# Study guide: a nanobody against a DprA winged-helix domain

Target, DprA winged helix domain-containing protein from Hydrogenophaga (possibly one domain of it): MLYTKTPQAWSTLPHPDVLGREAHTVILMANGRRSLRELSLLIGSDVTDLAFELCESGYLQPAAPAAQEQLLNE
Starting binder, a nanobody: EVQLVESGGGLVQAGGSLRLFCAASGFTVSDYNIAWLRQAPGKRREWVALISVRGRLLYADSVKDRFTISRDNAKNTVSLQMNSLKPEDTAIYFCARSPGPRYDLWGQGTQVTVSS

Folding the sequences together gives this model.
């Protein structure tokens, strides 16, 4: 599953202290083109549970099908 | 026991104002991010505003410049001043505590109804 930022997430980007460093970094790197595995590798820890929490709280959302198709081609 | 209790909801005409309150018991509101969310009939819950531990104020675009979130540490409350209300602001409004990215404590909600 690929994730993108919601409008709620965009409001937090200037202020890393709101969600803390790890959550802020996950949101920053969630561009609709990175799987949870790729995000975890880039960040250096398993972010699967954190990404689900961010999605439940409204900071992340599933990417559109076209963006998910793009990941499979790269 | 930790609790959040919302109050201040009601019926108001479009263009009017309401102030919602979120009272906390069992914890200090300034130690957590506190958010307001709302749910209109037939719609999913949407985020409205957040006040962070350090006092940053964040708003959804749909309410920016009309709503103001604030915190009263002496009363251990967070409030939402809602001005220039529109029928589309009609919803149940919830406050929630966020120790990190997730909401771990919710109030029961308070109904706001904005008539034309």
């Amino acid at each position: 599953m690929l994730y993108t930022k919601t409008p709620q997430a965009w409001s937090t980007l200037p202020h890393p202290d709101v969600l803390g460093r790890e959550a802020h970094t996950v949101i920053l790197m969630a561009n609709g083109r990175r799987s949870l595995r790729e995000l975890s590798l880039l960040i250096g820890s398993d972010v699967t549970d954190l990404a689900f929490e961010l999605c439940e709280s409204g900071y992340l959302q599933p990417a559109a099908p076209a963006a998910q198709e793009q990941l499979l081609n790269e | 026991e930790v609790q959040l209790v919302e109050s201040g909801g009601g019926l108001v005409q479009a263009g009017g104002s309401l102030r919602l309150f979120c009272a906390a018991s069992g914890f200090t509101v300034s130690d957590y991010n506190i958010a307001w969310l709302r749910q209109a009939p037939g719609k999913r819950r949407e985020w409205v505003a957040l006040i962070s531990v350090r006092g940053r104020l964040l708003y959804a675009d749909s309410v920016k410049d009309r709503f103001t979130i604030s915190r009263d540490n002496a009363k251990n409350t967070v409030s939402l001043q809602m001005n220039s209300l529109k029928p589309e602001d009609t919803a149940i409004y919830f406050c929630a505590r966020s120790p990190g990215p997730r909401y771990d404590l919710w109030g029961q909600g308070t109904q706001v109804t904005v008539s034309s």

Residues are numbered sequentially along each chain. The site on the target combines helix residues (Q8, S11, T12, L50, E53, L54, S57) with loop residues (H15, D17, V18, L19, Y59). In the starting model, the binder's CDR2 faces S11, T12 and the H15–V18 loop, where R56 pairs with the acidic D17 and L58 lies against V18. CDR3 faces the L50–S57 helix through P101, R102 and Y103, and Y103 also hydrogen-bonds to Q8. N33 in CDR1 hydrogen-bonds to the backbone of V18, and framework W47 rests on Q8.

All structures and binding effects here are computed, and none has been tested in an experiment. The template is the best design so far, at first the starting binder. A mutant replaces it only if predicted to be better.

1. In CDR2, S52 sits against the target's V18 and R54 against its D17. What happens with S52→D plus R54→S? Prediction: strongly damaging, so the template stays. The model no longer places the binder dependably. A likely factor is charge: the pair adds an acid and removes a base close to acidic D17.

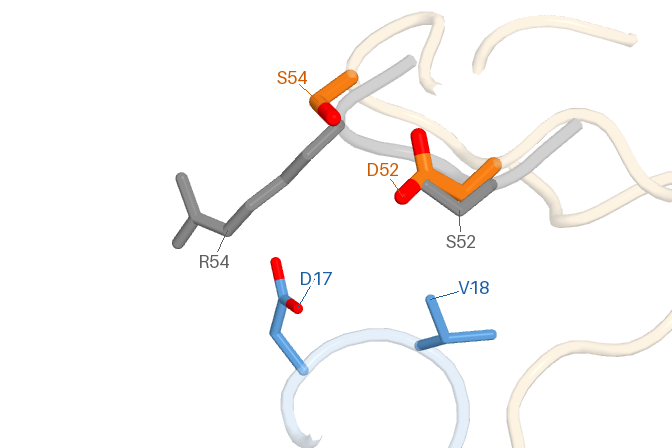
Close-up of S52→D and R54→S, with the old side chains gray, the new ones orange and target residues D17 and V18 blue. Each close-up shows one of several predicted models, with close polar atoms joined by dashes; the text counts only contacts that most of the models share.

2. Four mutations come together: V29→I in CDR1, V53→T and R54→S in CDR2, and P99→K in CDR3. Only R54 has a steady contact, against D17. Does the mutant gain or lose? Prediction: essentially neutral, and the template is kept. S54 hydrogen-bonds to D17, and the binder's P101 newly touches A23. A polar contact probably makes up for the lost arginine.

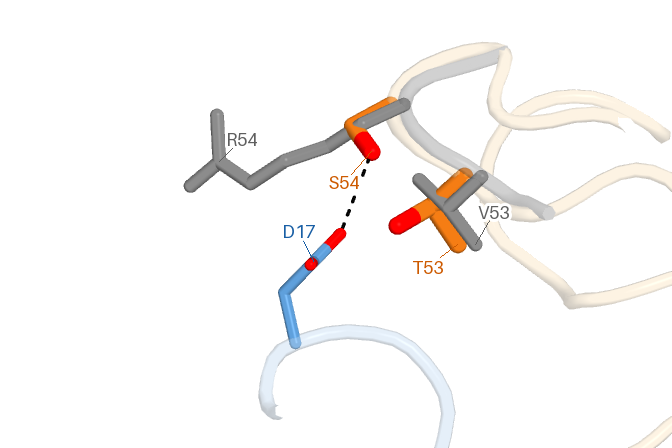
Close-up of R54→S and V53→T, with target residue D17.

3. Y103 in CDR3 hydrogen-bonds to the target's Q8 and lies against S57. Can a lysine do its job, as Y103→K? Prediction: no, computed binding falls sharply and the template is unchanged. No reliable placement survives. Lysine has no aromatic ring, which probably leaves this contact poorly filled.

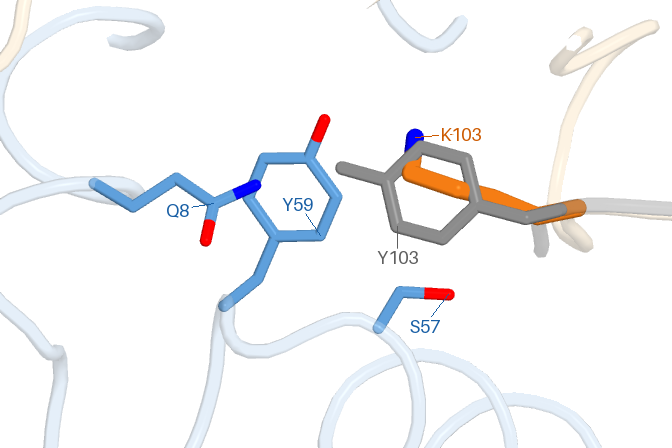
Close-up of Y103→K, laid onto the earlier design's pose, with target residues Q8, S57 and Y59.

4. S52 touches V18. What if its small side chain is removed altogether, as S52→G? Prediction: the modelled interface deteriorates, and the serine stays in the template. G52 makes no steady contact. As this is a single mutation, the loss can be assigned to it, and the missing side chain is the likely reason.

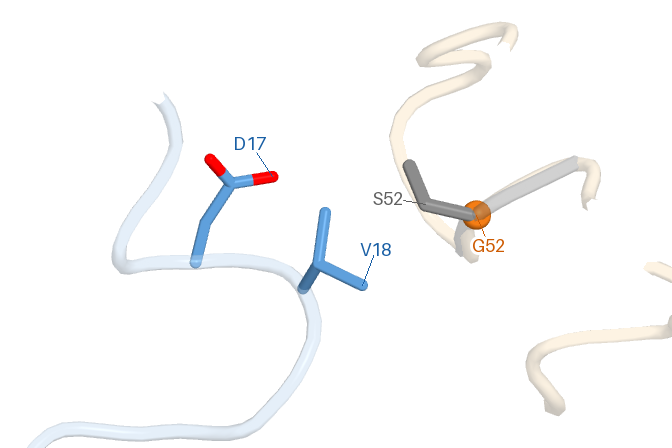
Close-up of S52→G, with target residues D17 and V18.

5. Neither L57 in CDR2 nor S98 in CDR3 has a steady contact with the target. Is the pair L57→A and S98→I therefore harmless? Prediction: far from it; the mutant is heavily destabilized and rejected. The binder's placement becomes unreliable. The template's contacts do not explain this, and the pair leaves open which mutation is responsible.

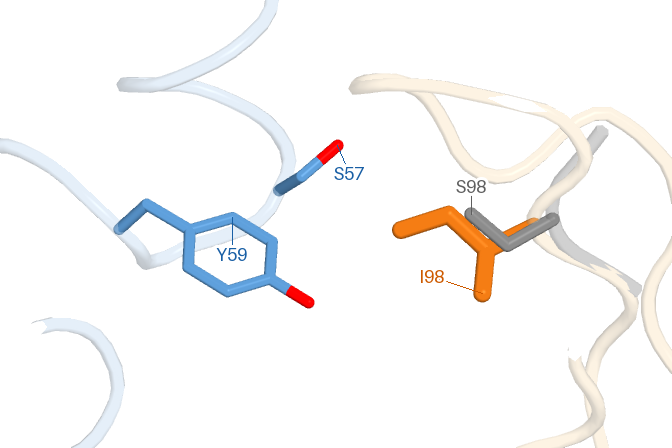
Close-up of S98→I, with target residues S57 and Y59.

6. S52→Q, R56→P, L58→M and P101→I all change contact residues. S52 touches V18; R56 bonds to H15 and pairs with D17; L58 covers S11, T12 and V18; P101 rests on L50 and L54, its backbone bonded to S57. How does the mutant fare? Prediction: a large negative effect, so the template holds. The modelled pose is no longer trustworthy. Proline cannot replace arginine's charge near D17, a plausible contributor among four changes.

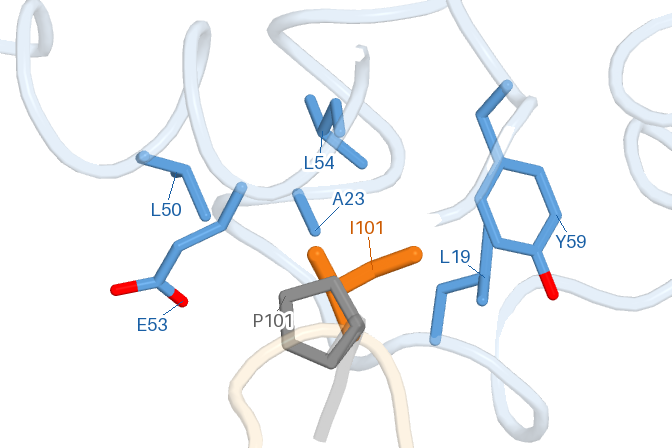
Close-up of P101→I, with target residues L19, A23, L50, E53, L54 and Y59.

7. P101 lies on the target's L50 and L54. Would a large aromatic do better, as P101→F? Prediction: tolerated, with no real change, so proline remains in the template. F101 also reaches L19, A23, E53 and Y59, keeps the backbone bond to S57, and R102 gains a salt bridge with E53. The ring's size probably explains its wider reach, but the contacts do not show why binding fails to rise.

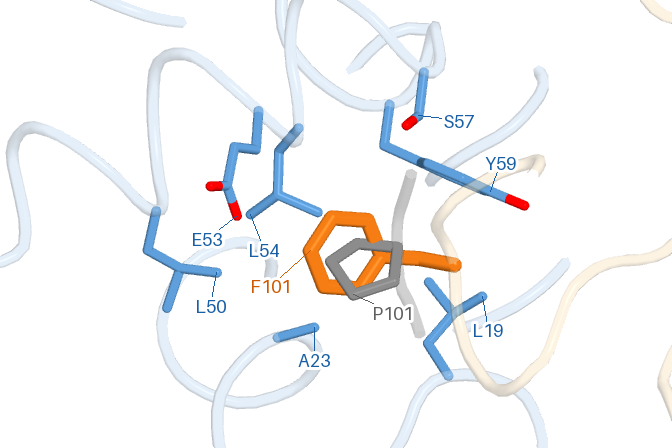
Close-up of P101→F, with target residues L19, A23, L50, E53, L54, S57 and Y59.

8. R56 bonds to H15 and forms a salt bridge with D17, while L58 covers S11, T12 and V18. What do R56→T and L58→I do together? Prediction: advantageous, and both mutations enter the template. T56 still touches H15 and V18 and hydrogen-bonds to D17. I58 adds H15 to its contacts, and the binder's L50 now meets V18, though P101 loses the target's L50. A small polar group beside a nonpolar one apparently suits this mixed surface.

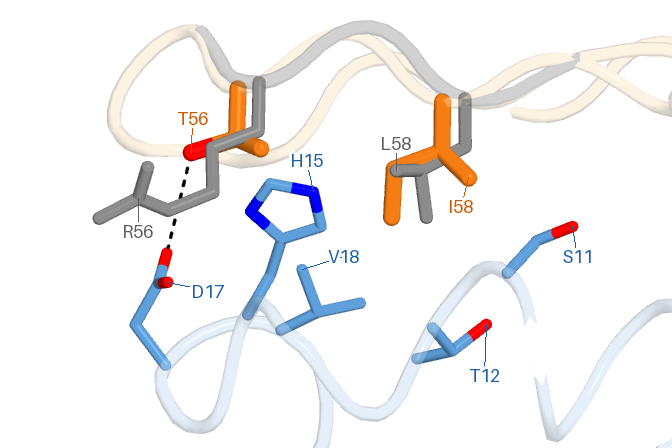
Close-up of L58→I and R56→T, with target residues S11, T12, H15, D17 and V18.

9. The next mutant combines R54→I, T56→Y, Y59→E and R102→S. In the template, R54 only grazes D17, T56 touches H15 and V18 and bonds to D17, the binder's Y59 brushes S11, and R102 lies on E53. Better or worse? Prediction: much worse, and nothing is carried forward. I54 rests on D17 and S102 bonds to E53, but Y56 keeps only H15, E59 has no steady contact, and I58 loses V18. P101 does regain L50. The lost polar bond to D17 may matter, though the four effects cannot be separated.

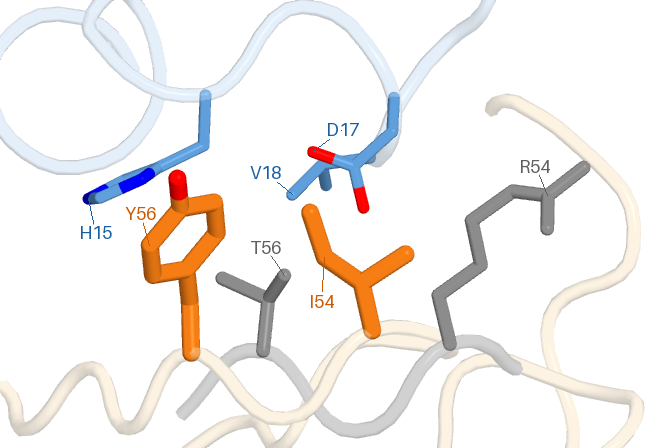
Close-up of T56→Y and R54→I, with target residues H15, D17 and V18.

10. S52 now only grazes D17 and V18, while I58 covers S11, T12, H15 and V18. How does the template take S52→G with I58→N? Prediction: very badly, so both residues stay. The binder loses its dependable placement. Asparagine is more polar than isoleucine and probably suits V18 less well, but glycine may share the blame.

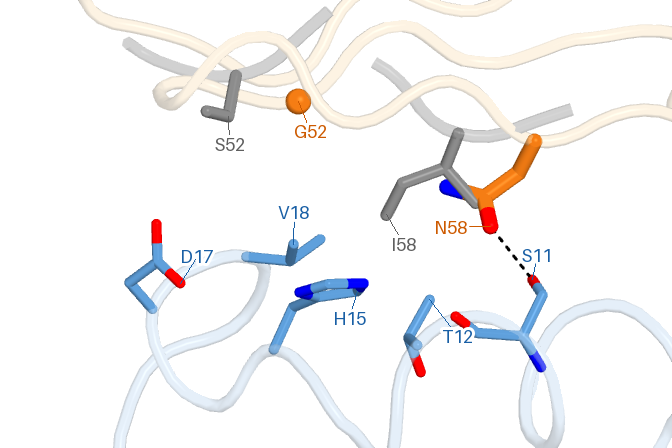
Close-up of I58→N and S52→G, with target residues S11, T12, H15, D17 and V18.

11. Here S52→N, R54→L, Y59→P and Y103→L are combined. The first three positions make only light contacts, with D17, V18 and S11; Y103 lies on S57. What follows? Prediction: computed binding drops severely, leaving the template as it was. No credible pose emerges. The loss of an aromatic ring at 103 is one likely cause, not isolated here.

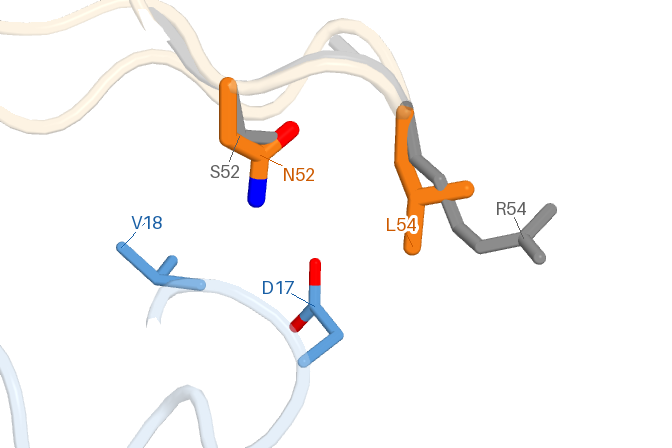
Close-up of S52→N and R54→L, laid onto the earlier design's pose, with target residues D17 and V18.

12. L57→A and P99→E change two residues without steady target contacts. Does anything happen? Prediction: a positive effect, and both mutations join the template. A57 and E99 still make no steady contact. Elsewhere, P101 regains the target's L50, while I58 gives up S11 and V18. These mixed shifts do not explain the gain.

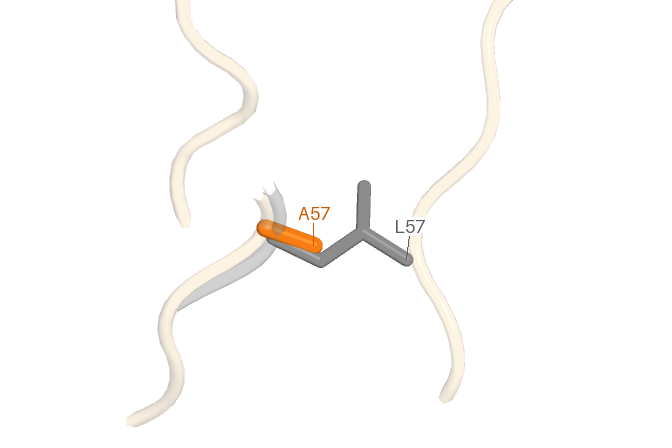
Close-up of L57→A, where no target residue is close enough to be drawn.

13. L50→Y, Y59→F, G100→R and Y103→G arrive together. The binder's L50 touches V18, its Y59 grazes S11, G100 grazes L19, and Y103 lies on S57. Is the set accepted? Prediction: no, it is severely destabilizing, and the template survives intact. The pose cannot be relied on. Glycine at 103 removes a whole side chain from the contact with S57, a probable part of the damage.

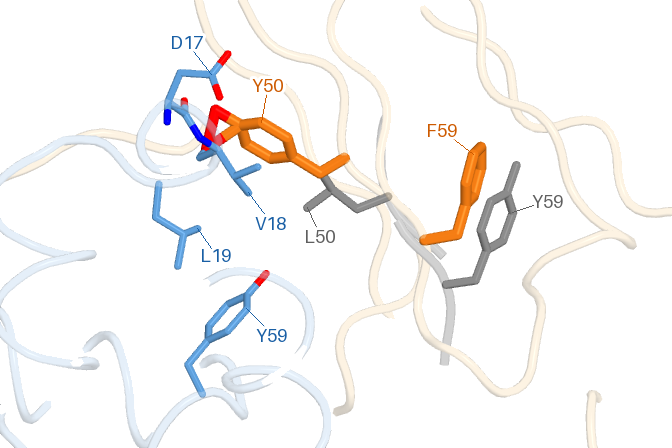
Close-up of L50→Y and Y59→F, with target residues D17, V18, L19 and Y59.

14. S98 has no steady contact. What does a longer polar side chain bring, as S98→Q? Prediction: the modelled interface improves, and Q98 enters the template. It hydrogen-bonds to the target's Y59, and P101 now also touches E53. Glutamine's extra length and polarity likely make the new bond possible.

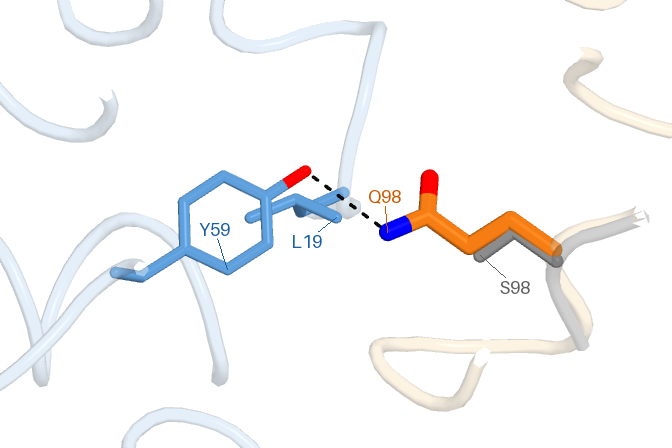
Close-up of S98→Q, with target residues L19 and Y59.

15. The binder's L50 touches V18, and S52 now hydrogen-bonds to D17 as well as touching V18. Does L50→M with S52→K help? Prediction: it is highly damaging, and the template does not change. The complex is no longer modelled dependably. Opposite charge to D17 evidently does not rescue the pair; lysine's bulk may be a problem.

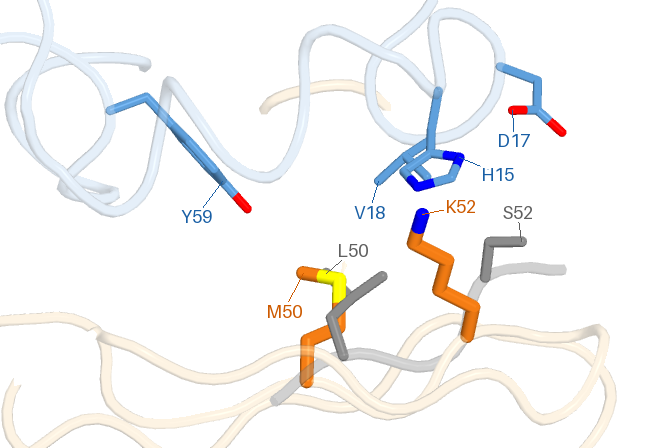
Close-up of S52→K and L50→M, with target residues H15, D17, V18 and Y59.

16. S52→N is paired with Y59→F. S52 bonds to D17 and touches V18; the binder's Y59 brushes S11. Can these close relatives substitute? Prediction: not without cost; the complex is destabilized and the template retained. N52 keeps the bond to D17 but loses V18, while F59 still brushes S11. The lost V18 contact is the likelier reason.

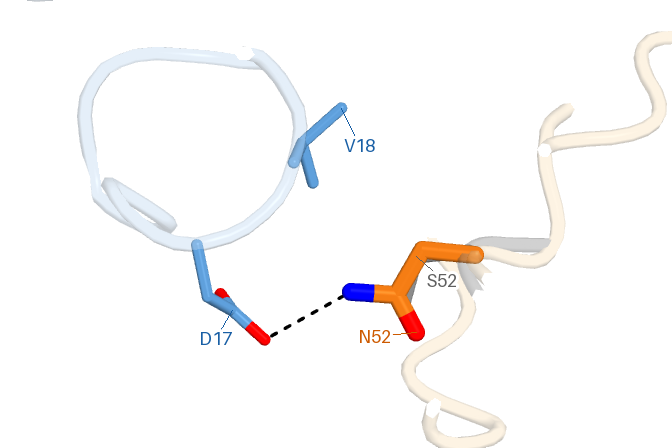
Close-up of S52→N, with target residues D17 and V18.

17. T56 touches H15 and bonds to D17, and Q98 bonds to the target's Y59. What if they become T56→K and Q98→L? Prediction: a large loss, so neither is adopted. K56 touches only H15, L98 just grazes L19 and Y59, and S52 loses its bond to D17, although I58 regains S11. Nonpolar leucine cannot replace glutamine's hydrogen bond, a probable share of the loss.

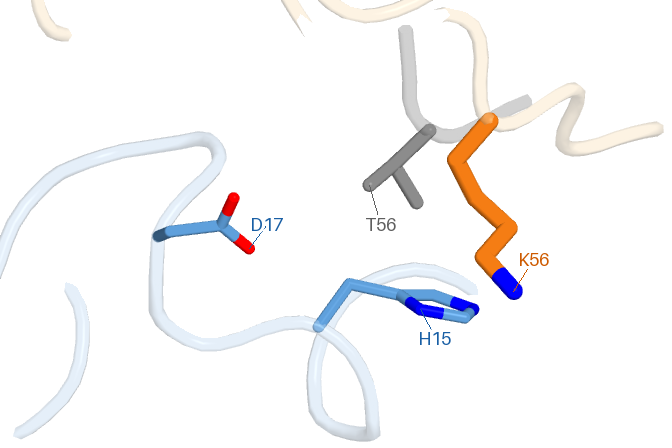
Close-up of T56→K, with target residues H15 and D17.

18. The mutant carries R54→K, A57→Q, I58→V and G100→P. R54 rests on D17, A57 has no steady contact, I58 covers T12 and H15, and G100 grazes L19. What is the verdict? Prediction: computed binding goes up, and all four enter the template. K54 stays on D17, Q57 grazes H15, V58 touches S11 and H15, and P100 settles against L19. Proline's added nonpolar surface may help, but the gain belongs to the set.

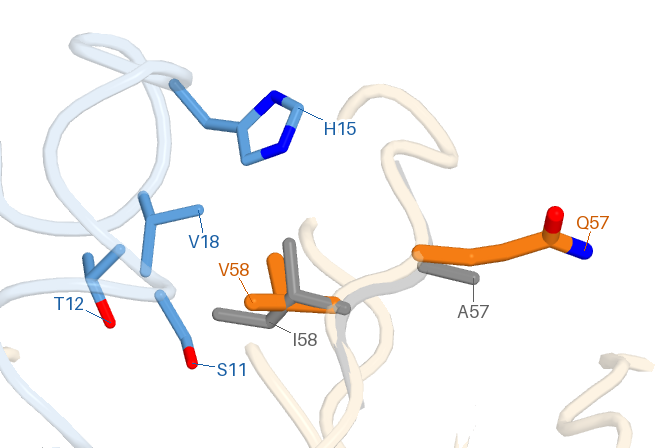
Close-up of I58→V and A57→Q, with target residues S11, T12, H15 and V18.

This last template is the overall best, predicted to be far better than the starting binder. It carries R54→K, R56→T, L57→Q, L58→V, S98→Q, P99→E and G100→P.

Final design: EVQLVESGGGLVQAGGSLRLFCAASGFTVSDYNIAWLRQAPGKRREWVALISVKGTQVYADSVKDRFTISRDNAKNTVSLQMNSLKPEDTAIYFCARQEPPRYDLWGQGTQVTVSS

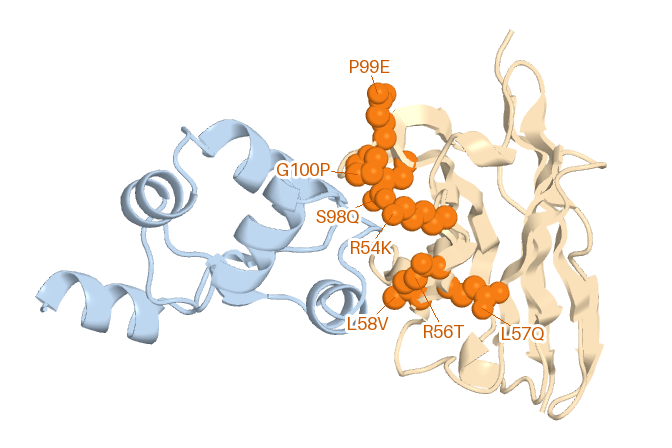
The whole final complex, target pale blue and binder pale orange, with side chains that differ from the start shown as orange spheres.

## What this target wants from a binder

The predictions favor a small polar residue at 52, facing D17 and V18. Serine outlasts every replacement tried, though only glycine is tested alone. At 56, threonine serves H15 and D17; the lysine, tyrosine and proline mutants all fail, always in company. Position 58 favors a branched nonpolar side chain, isoleucine or valine, over asparagine, again judged from combinations. Position 54 is more forgiving: serine is tolerated and lysine appears in the best design.

In CDR3, Y103 looks essential: lysine alone is badly damaging, and the sets with leucine or glycine also fail. Proline at 101 covers L50 and L54, and phenylalanine merely equals it. Position 98 wants a polar side chain long enough to reach the target's Y59; glutamine helps by itself, while sets with isoleucine or leucine fail. Proline at 100 is promising against L19, but untested alone.

What to avoid is stripping the side chain from 52, losing the aromatic ring at 103, or assuming that more contacts, or opposite charges, guarantee a gain. Residues without steady contacts also deserve care, since changing them can coincide with gains or heavy losses that the contacts do not explain.